# Substitutions in a minibinder against a bacterial cell surface protein

The target is a bacterial cell surface protein.

Target sequence: MEIPGRVTDIQSWAFFGNRLISLNIPDSVTNIGIQAFAGNQLTEVHLPKGIKDIKLGTFASNKLQFVIIPDGVTEIKSDAFINNQLTSVTIPDSVMNIEMNAFRDNRLTKVTLGPETTYSSYSFDSTVEIVGGKLIN

Starting minibinder sequence: MRYYLDDVEIEIEYKVLGNGLVKIKIKVVNEDGNEFRFEAEVPKKYDYKFMQKFLKKLYKELKKYAEVLGIDVDEVVEFIKKVISEILEELSKQ

Predicted starting complex, target first:
Amino acid sequence: MEIPGRVTDIQSWAFFGNRLISLNIPDSVTNIGIQAFAGNQLTEVHLPKGIKDIKLGTFASNKLQFVIIPDGVTEIKSDAFINNQLTSVTIPDSVMNIEMNAFRDNRLTKVTLGPETTYSSYSFDSTVEIVGGKLIN
Amino acid sequence: MRYYLDDVEIEIEYKVLGNGLVKIKIKVVNEDGNEFRFEAEVPKKYDYKFMQKFLKKLYKELKKYAEVLGIDVDEVVEFIKKVISEILEELSKQ
């Protein structure tokens, strides 16, 4: 699915529980609401450059295999990518905090975080090797 | 427990029930005394699908009070979810 280039705000729950398989979010989008794309079948997503955070559950319960977090994102909130199929994730140094369950129930084995990125013991599956970052629990 | 977020006070109370559920009571009140109340029973063991249904219901009801309370609904729901998750995690250690 392609979202029109004039869109700047995607409301909370807007596409919750649809059967979306692919998604291109235009760089005009600066806000994506909580749970907006949760419960789809997304295998890939292009995240817009203008977002400052990835909110609660936004991409929860999809089939994402990788994701690139845009530079400029400072927060990855609770459950943001819970229950996907991620084998890799690119997290820029701009990310200051990764909340509980953000990447839980995935297929990650190793994640590299910037030196100032804080995370909890539940941000990732317990089997994931974390290089860098600051554990706050 | 009482929490403060921007110009609102958020009160979250819980009671462990004997059937694997936890009763959650939520109150959000602003400086003018306008308040929102919500309660639900959630599984003691974290269940993501149940949590999605709970959050959707909480969001829909809280949104009706957004203007009167002067709140960002997404922010308040995110905070409430964080507190509830911490409660459930702590209970799982017992």

All structures, and all judgements of whether binding rises, falls or holds, are computed rather than measured.

## Design 1: K49D/K56Y/S85D

In the starting binder, Lys49 and Lys56 lie on helix 1, the former without a lasting target contact and the latter against target Trp13. Ser85, on helix 2, only grazes target Met100. The predicted effect of K49D/K56Y/S85D on binding is positive, and this variant becomes the working design.

Tyr56 still rests on target Trp13, and Asp49 has no steady partner. Asp85 packs against target Met100, although it sits near the like charge of target Asp79. Elsewhere, binder Tyr48 gains a hydrogen bond to target Gln35, and binder Glu89 reaches target Met100. Aromatic packing against the tryptophan or closer contact with the methionine may help, but no single substitution can be credited.

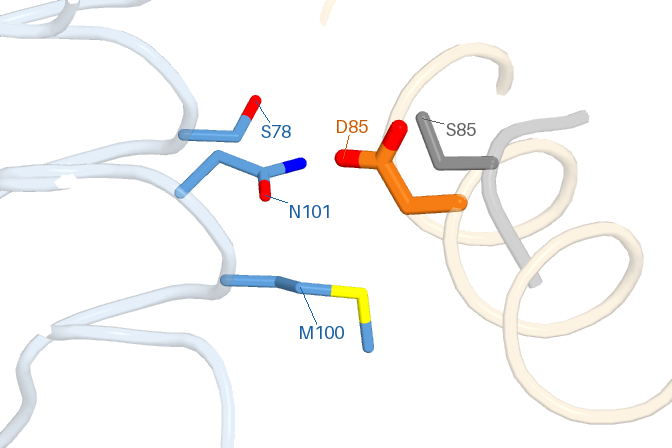
S85D is shown with the old side chain in gray, the new one in orange, and target Ser78, Met100 and Asn101 in blue. Only one of the repeated predictions is pictured each time, with dashes for its possible hydrogen bonds; a bond that most other predictions lack is treated as absent in the text.

## Design 2: Y48A/E89V

Binder Tyr48, on helix 1, hydrogen-bonds to target Gln35 and lies against Ala60, Asp79 and Ile82. Binder Glu89, on helix 2, touches target Met100 and Tyr122. The Y48A/E89V variant shows improved predicted binding, and both substitutions are carried forward.

Ala48 retains only the contact with target Ile82, while Val89 keeps the glutamate's partners. Binder Tyr46 now meets target Ile82, and binder Asp49 hydrogen-bonds to target Ser61, although helix 2 loses contacts with target Lys55. Removing the bulky ring may let neighbouring residues settle closer, and valine may suit a largely nonpolar patch better than a carboxylate does.

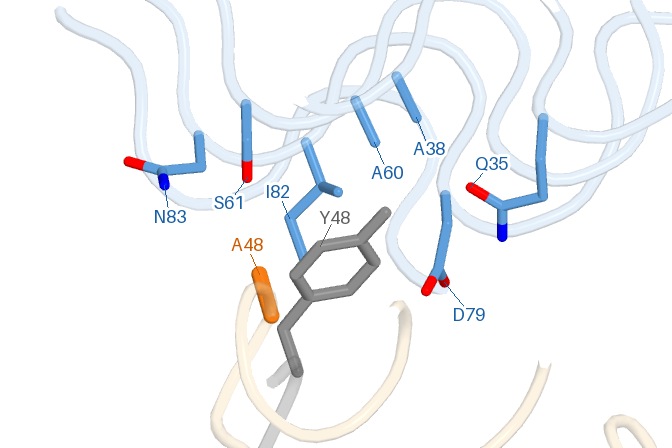
Y48A is shown among target residues including Gln35, Ala60, Asp79 and Ile82.

## Design 3: L55V/E78Q/V89R

Binder Leu55, on helix 1, touches target Trp13. On helix 2, Glu78 lies against target Ile34 and Leu56, and Val89 against target Met100 and Tyr122. The L55V/E78Q/V89R variant is predicted to bind less tightly than the working design and is set aside.

The new residues keep those partners and even add some, including a hydrogen bond from Gln78 to the backbone of target Leu56. However, binder Tyr46 loses target Arg104, and binder Tyr56 loses target Phe16. These losses, or the cost of placing a charged arginine on a nonpolar patch, may outweigh the gains.

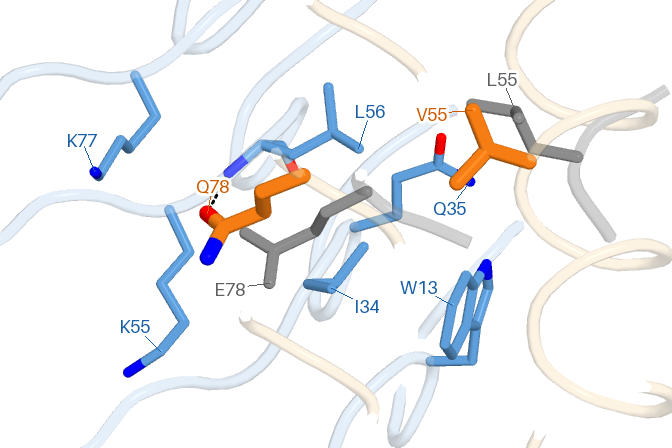
E78Q and L55V are shown with target Trp13, Ile34, Gln35, Lys55, Leu56 and Lys77.

## Design 4: Q52N

Binder Gln52, on helix 1, contacts target Phe16 and Ala60 and hydrogen-bonds to target Ser61. The model suggests that Q52N leaves affinity higher than before, so Asn52 enters the working design.

Asparagine keeps the contacts with target Phe16 and Ser61 and gives up Ala60. The contacts alone do not explain the gain. One possibility is that an amide shorter by a methylene makes the same hydrogen bond with less strain or less loss of flexibility.

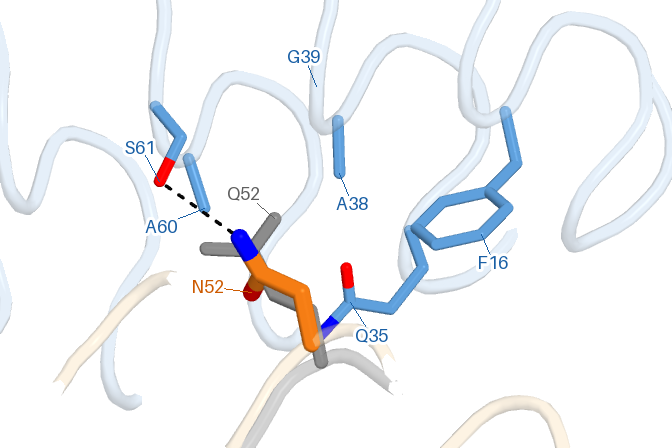
Q52N is shown near target residues including Phe16, Gln35, Ala60 and Ser61.

## Design 5: A48Y/N52Q/V89I

Binder Ala48 sits against target Ile82 and Asn83, Asn52 engages target Phe16 and Ser61, and Val89 touches target Met100 and Tyr122. Introducing A48Y/N52Q/V89I into the binder greatly decreases its computed affinity, and the working design stands.

Ile89 keeps the valine's partners. Tyr48 touches target Ala60 and Ile82, while Gln52 touches target Trp13 and Phe16 but has no bond to Ser61. Binder Asp49 also loses its hydrogen bonds to target Ser61 and Asn83. The larger residues at 48 and 52 probably disturb this polar network.

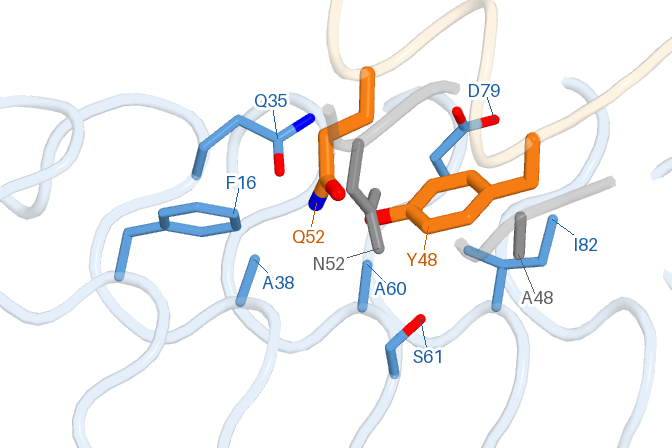
A48Y and N52Q are shown among target residues including Phe16, Ala60, Ser61 and Ile82.

## Design 6: E78Y/K81L

On helix 2, binder Glu78 rests on target Ile34 and Leu56, and binder Lys81 combines contact with that leucine and a salt bridge to target Asp79. Introducing E78Y/K81L is expected to lower binding, so neither substitution is kept.

Tyr78 leaves target Ile34, lies against Leu56 and Lys77, and hydrogen-bonds to target Glu99. Leu81 still touches target Leu56 but cannot pair with an aspartate. The new hydrogen bond may be too little to repay the lost salt bridge and packing.

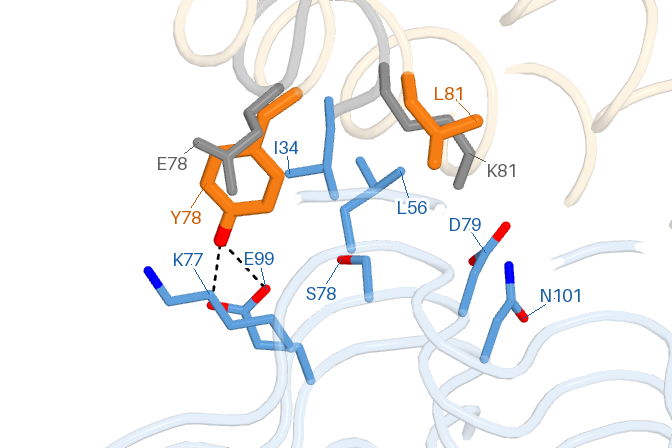
E78Y and K81L are shown among target residues including Ile34, Leu56, Lys77, Asp79 and Glu99.

## Design 7: Y56L/D74Q

Binder Tyr56 lies against target Trp13 and Phe16. Binder Asp74, on helix 2, hydrogen-bonds to target Ser12 and touches target Ile34. The modelled effect of Y56L/D74Q on binding is negative, and the working design is unchanged.

Both new residues keep the same partners, so the contacts offer no clear explanation. Leucine may match the aromatic surface less well than tyrosine, or glutamine may be too long for position 74.

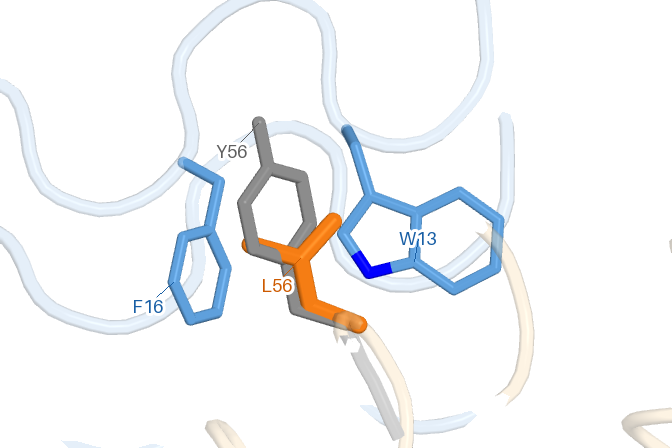
Y56L is shown beside target Trp13 and Phe16.

## Design 8: K53H

Binder Lys53, on helix 1, makes only glancing contact with target Phe16. The K53H variant shows essentially unchanged predicted binding, and the lysine stays.

His53 packs more fully against the phenylalanine, and binder Leu55 gains contact with target Leu56. Position 53 appears to be peripheral, so extra contact there may be worth little.

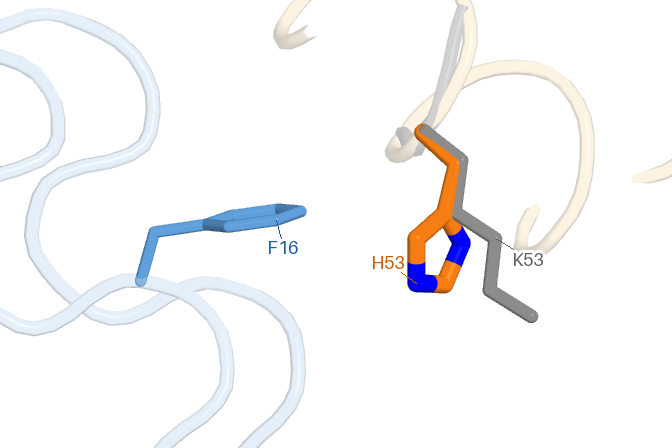
K53H is shown beside target Phe16.

## Design 9: A48P

Binder Ala48 touches target Ile82 and Asn83. The A48P variant is predicted to bind about as tightly as the working design, which retains alanine.

Proline meets the same target residues. It is compact and is often tolerated near the start of a helix, which may explain why it can stand in for alanine here.

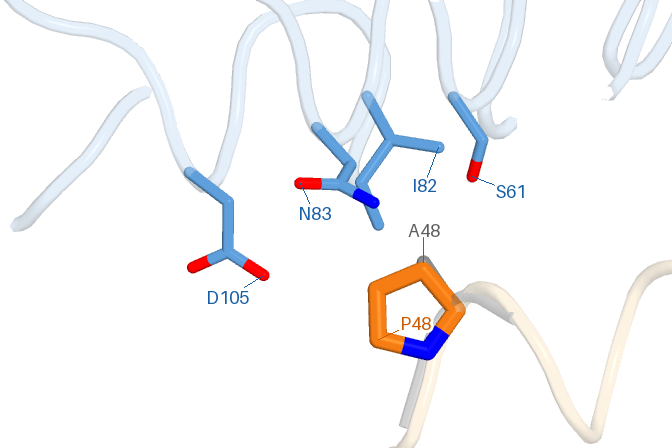
A48P is shown with target Ser61, Ile82, Asn83 and Asp105.

## Design 10: Y46L/A48M/E78L

Tyr46, in a binder loop, hydrogen-bonds to target Asp79 and lies against target Ile82 and Arg104. Binder Ala48 touches target Ile82 and Asn83, and binder Glu78 touches target Ile34 and Leu56. The model suggests that Y46L/A48M/E78L leaves affinity far lower than before, and the variant is discarded.

Leu46 keeps only target Arg104, and Leu78 only target Leu56. Met48 retains the alanine's partners, but binder Asp49 loses its bonds to target Ser61 and Asn83. The missing tyrosine hydroxyl and the added bulk at 48 are both plausible causes, and a new salt bridge from binder Lys82 to target Glu99 evidently fails to compensate.

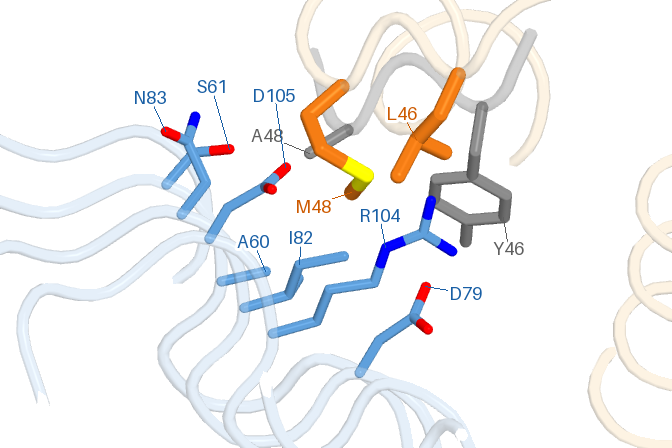
A48M and Y46L are shown among target residues including Asp79, Ile82, Asn83 and Arg104.

## Design 11: L55F/D74E

In the working design, Leu55 rests on target Gln35, and Asp74 engages target Ser12 and Ile34. Introducing L55F/D74E into the binder decreases its predicted affinity, so the pair is dropped.

Phe55 merely brushes target Trp13 and Gln35, Glu74 keeps the aspartate's contacts, and binder Tyr46 loses target Arg104. The ring may fit poorly, or the longer acid may shift the helix; this design cannot separate the two.

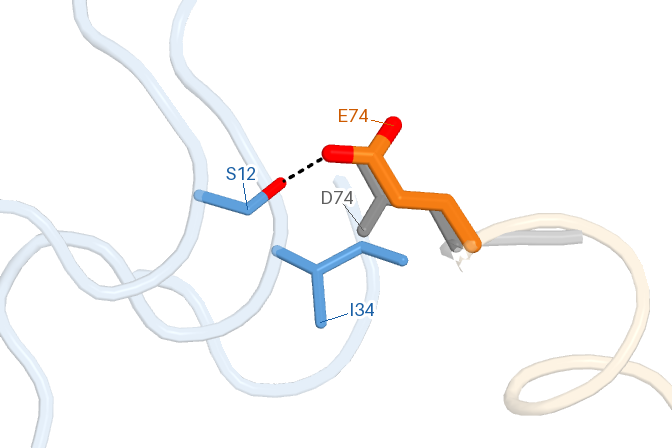
D74E is shown with target Ser12 and Ile34.

## Design 12: S92A

Binder Ser92, near the end of helix 2, has no persistent contact with the target. Introducing S92A is expected to leave binding intact, and the working design keeps serine.

Alanine likewise finds no partner, which is consistent with a position outside the interface.

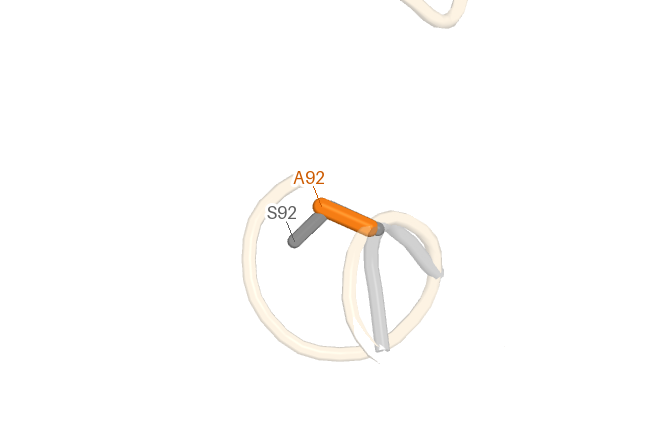
S92A is shown with no target residue close enough to be drawn.

## Design 13: A48Q/N52Q/S92A

Binder Ala48 contacts target Ile82 and Asn83, binder Asn52 contacts target Phe16 and Ser61, and Ser92 lies clear of the target. The computed effect of A48Q/N52Q/S92A on binding is negative, and none of the substitutions is adopted.

Gln48 hydrogen-bonds to target Ser61 and Gln52 to target Gln35, while Ala92 remains out of contact. In exchange, position 52 loses its former partners, binder Tyr46 loses target Ile82, and binder Asp49 again loses target Ser61 and Asn83. Since S92A alone is neutral, the longer side chains at 48 and 52 are the likely cause.

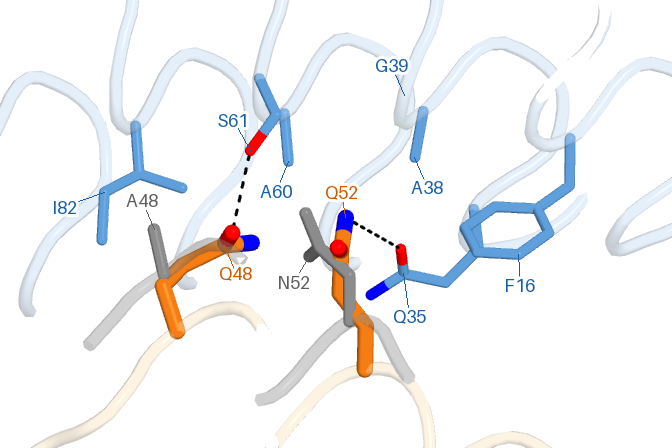
N52Q and A48Q are shown among target residues including Phe16, Gln35, Ser61 and Ile82.

## Design 14: Y56T/Y59F/D85E

On helix 1, binder Tyr56 and Tyr59 both lie against target Trp13, with Tyr56 also reaching target Phe16. Binder Asp85 touches target Met100 near target Asp79. The Y56T/Y59F/D85E variant shows sharply reduced binding in the model and is not carried forward.

The packing partners persist, and hydrogen bonds form from Thr56 to target Trp13 and from Glu85 to target Ser78. Binder Tyr46 trades packing against target Arg104 for Asp79. These contacts do not account for so large a drop. Threonine may cover the aromatic patch poorly, or glutamate may feel the nearby negative charge more strongly.

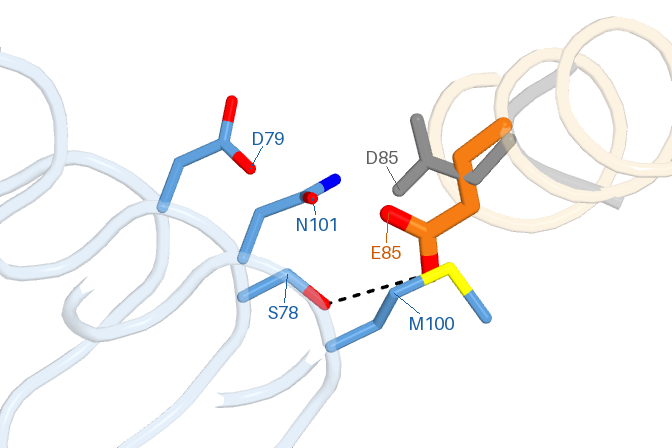
D85E is shown with target Ser78, Asp79, Met100 and Asn101.

## Design 15: D74W

Binder Asp74 hydrogen-bonds to target Ser12 and rests against target Ile34. The D74W variant is predicted to bind much less tightly than the working design and is rejected.

Trp74 touches target Ser12 and Trp13 but has neither the hydrogen bond nor the isoleucine contact. The indole is probably too large for the space the aspartate occupies.

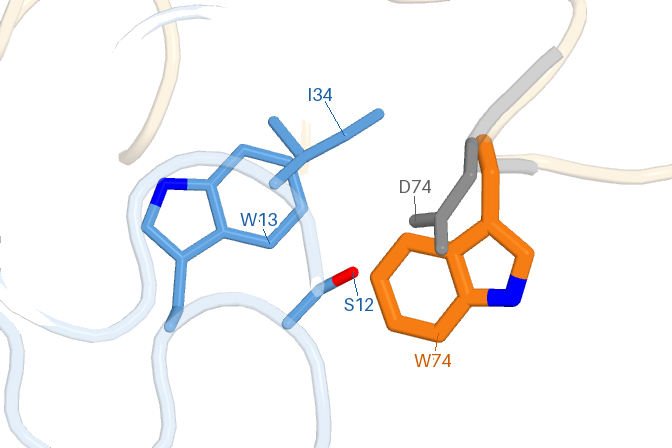
D74W is shown with target Ser12, Trp13 and Ile34.

## Design 16: D74V

The same binder aspartate, with its bond to target Ser12 and contact with target Ile34, is now replaced by valine. The model suggests that D74V leaves affinity about where it was, and Asp74 remains.

Val74 keeps the contact with target Ile34 without the hydrogen bond. Together with the glutamine, glutamate and tryptophan variants, this suggests that compact size matters more here than charge or hydrogen bonding.

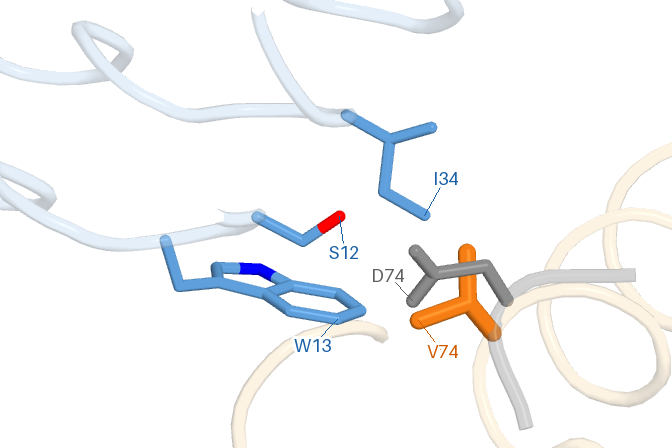
D74V is shown with target Ser12, Trp13 and Ile34.

## The final design: Y48A/K49D/Q52N/K56Y/S85D/E89V

The best design overall is design 4, which includes the substitutions from designs 1 and 2. It is predicted to bind far better than the starting binder, and its interface is modelled with confidence.

Final sequence: MRYYLDDVEIEIEYKVLGNGLVKIKIKVVNEDGNEFRFEAEVPKKYDADFMNKFLYKLYKELKKYAEVLGIDVDEVVEFIKKVIDEILVELSKQ

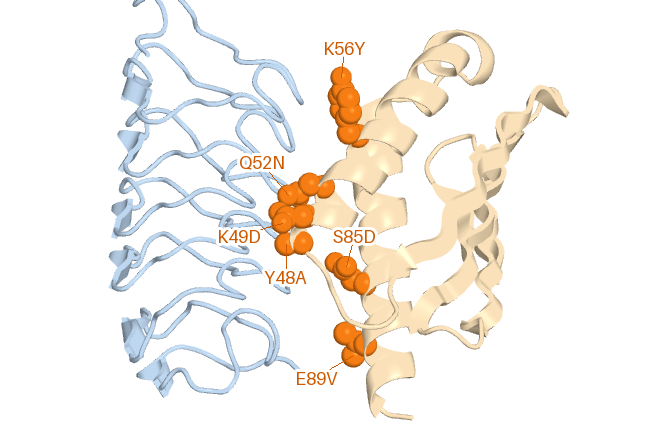
The final complex is shown with the target in pale blue, the binder in pale orange, and side chains that differ from the start as orange spheres.

## What the target wants from a binder

Around the start of binder helix 1, the predictions favor a close fit of short side chains: alanine or proline at 48, Asp49 bonding to target Ser61 and Asn83, and Asn52 bonding to target Ser61. Of the retained substitutions, only Q52N is shown to help on its own. In the adjoining loop, binder Tyr46 offers a hydrogen bond to target Asp79 and a ring to target Ile82 and Arg104. Further along helix 1, the favored design keeps Leu55 against target Gln35 and tyrosines at 56 and 59 over the aromatic patch of target Trp13 and Phe16.

On helix 2, the predictions favor aspartate or valine at 74, next to binder Val77 and Glu78 on target Ile34. They also favor Lys81 paired with target Asp79, Asp85 against target Met100, and a small nonpolar residue such as Val89 on target Met100 and Tyr122, although these preferences rest on combined substitutions.

The predictions argue against bulky or long residues at binder positions 48, 52 and 74, and, less certainly, against removing the rings at 46 and 56 or the positive charge at 81. The changes tried at 53 and 92 offer little, and new hydrogen bonds are no assurance of better predicted binding.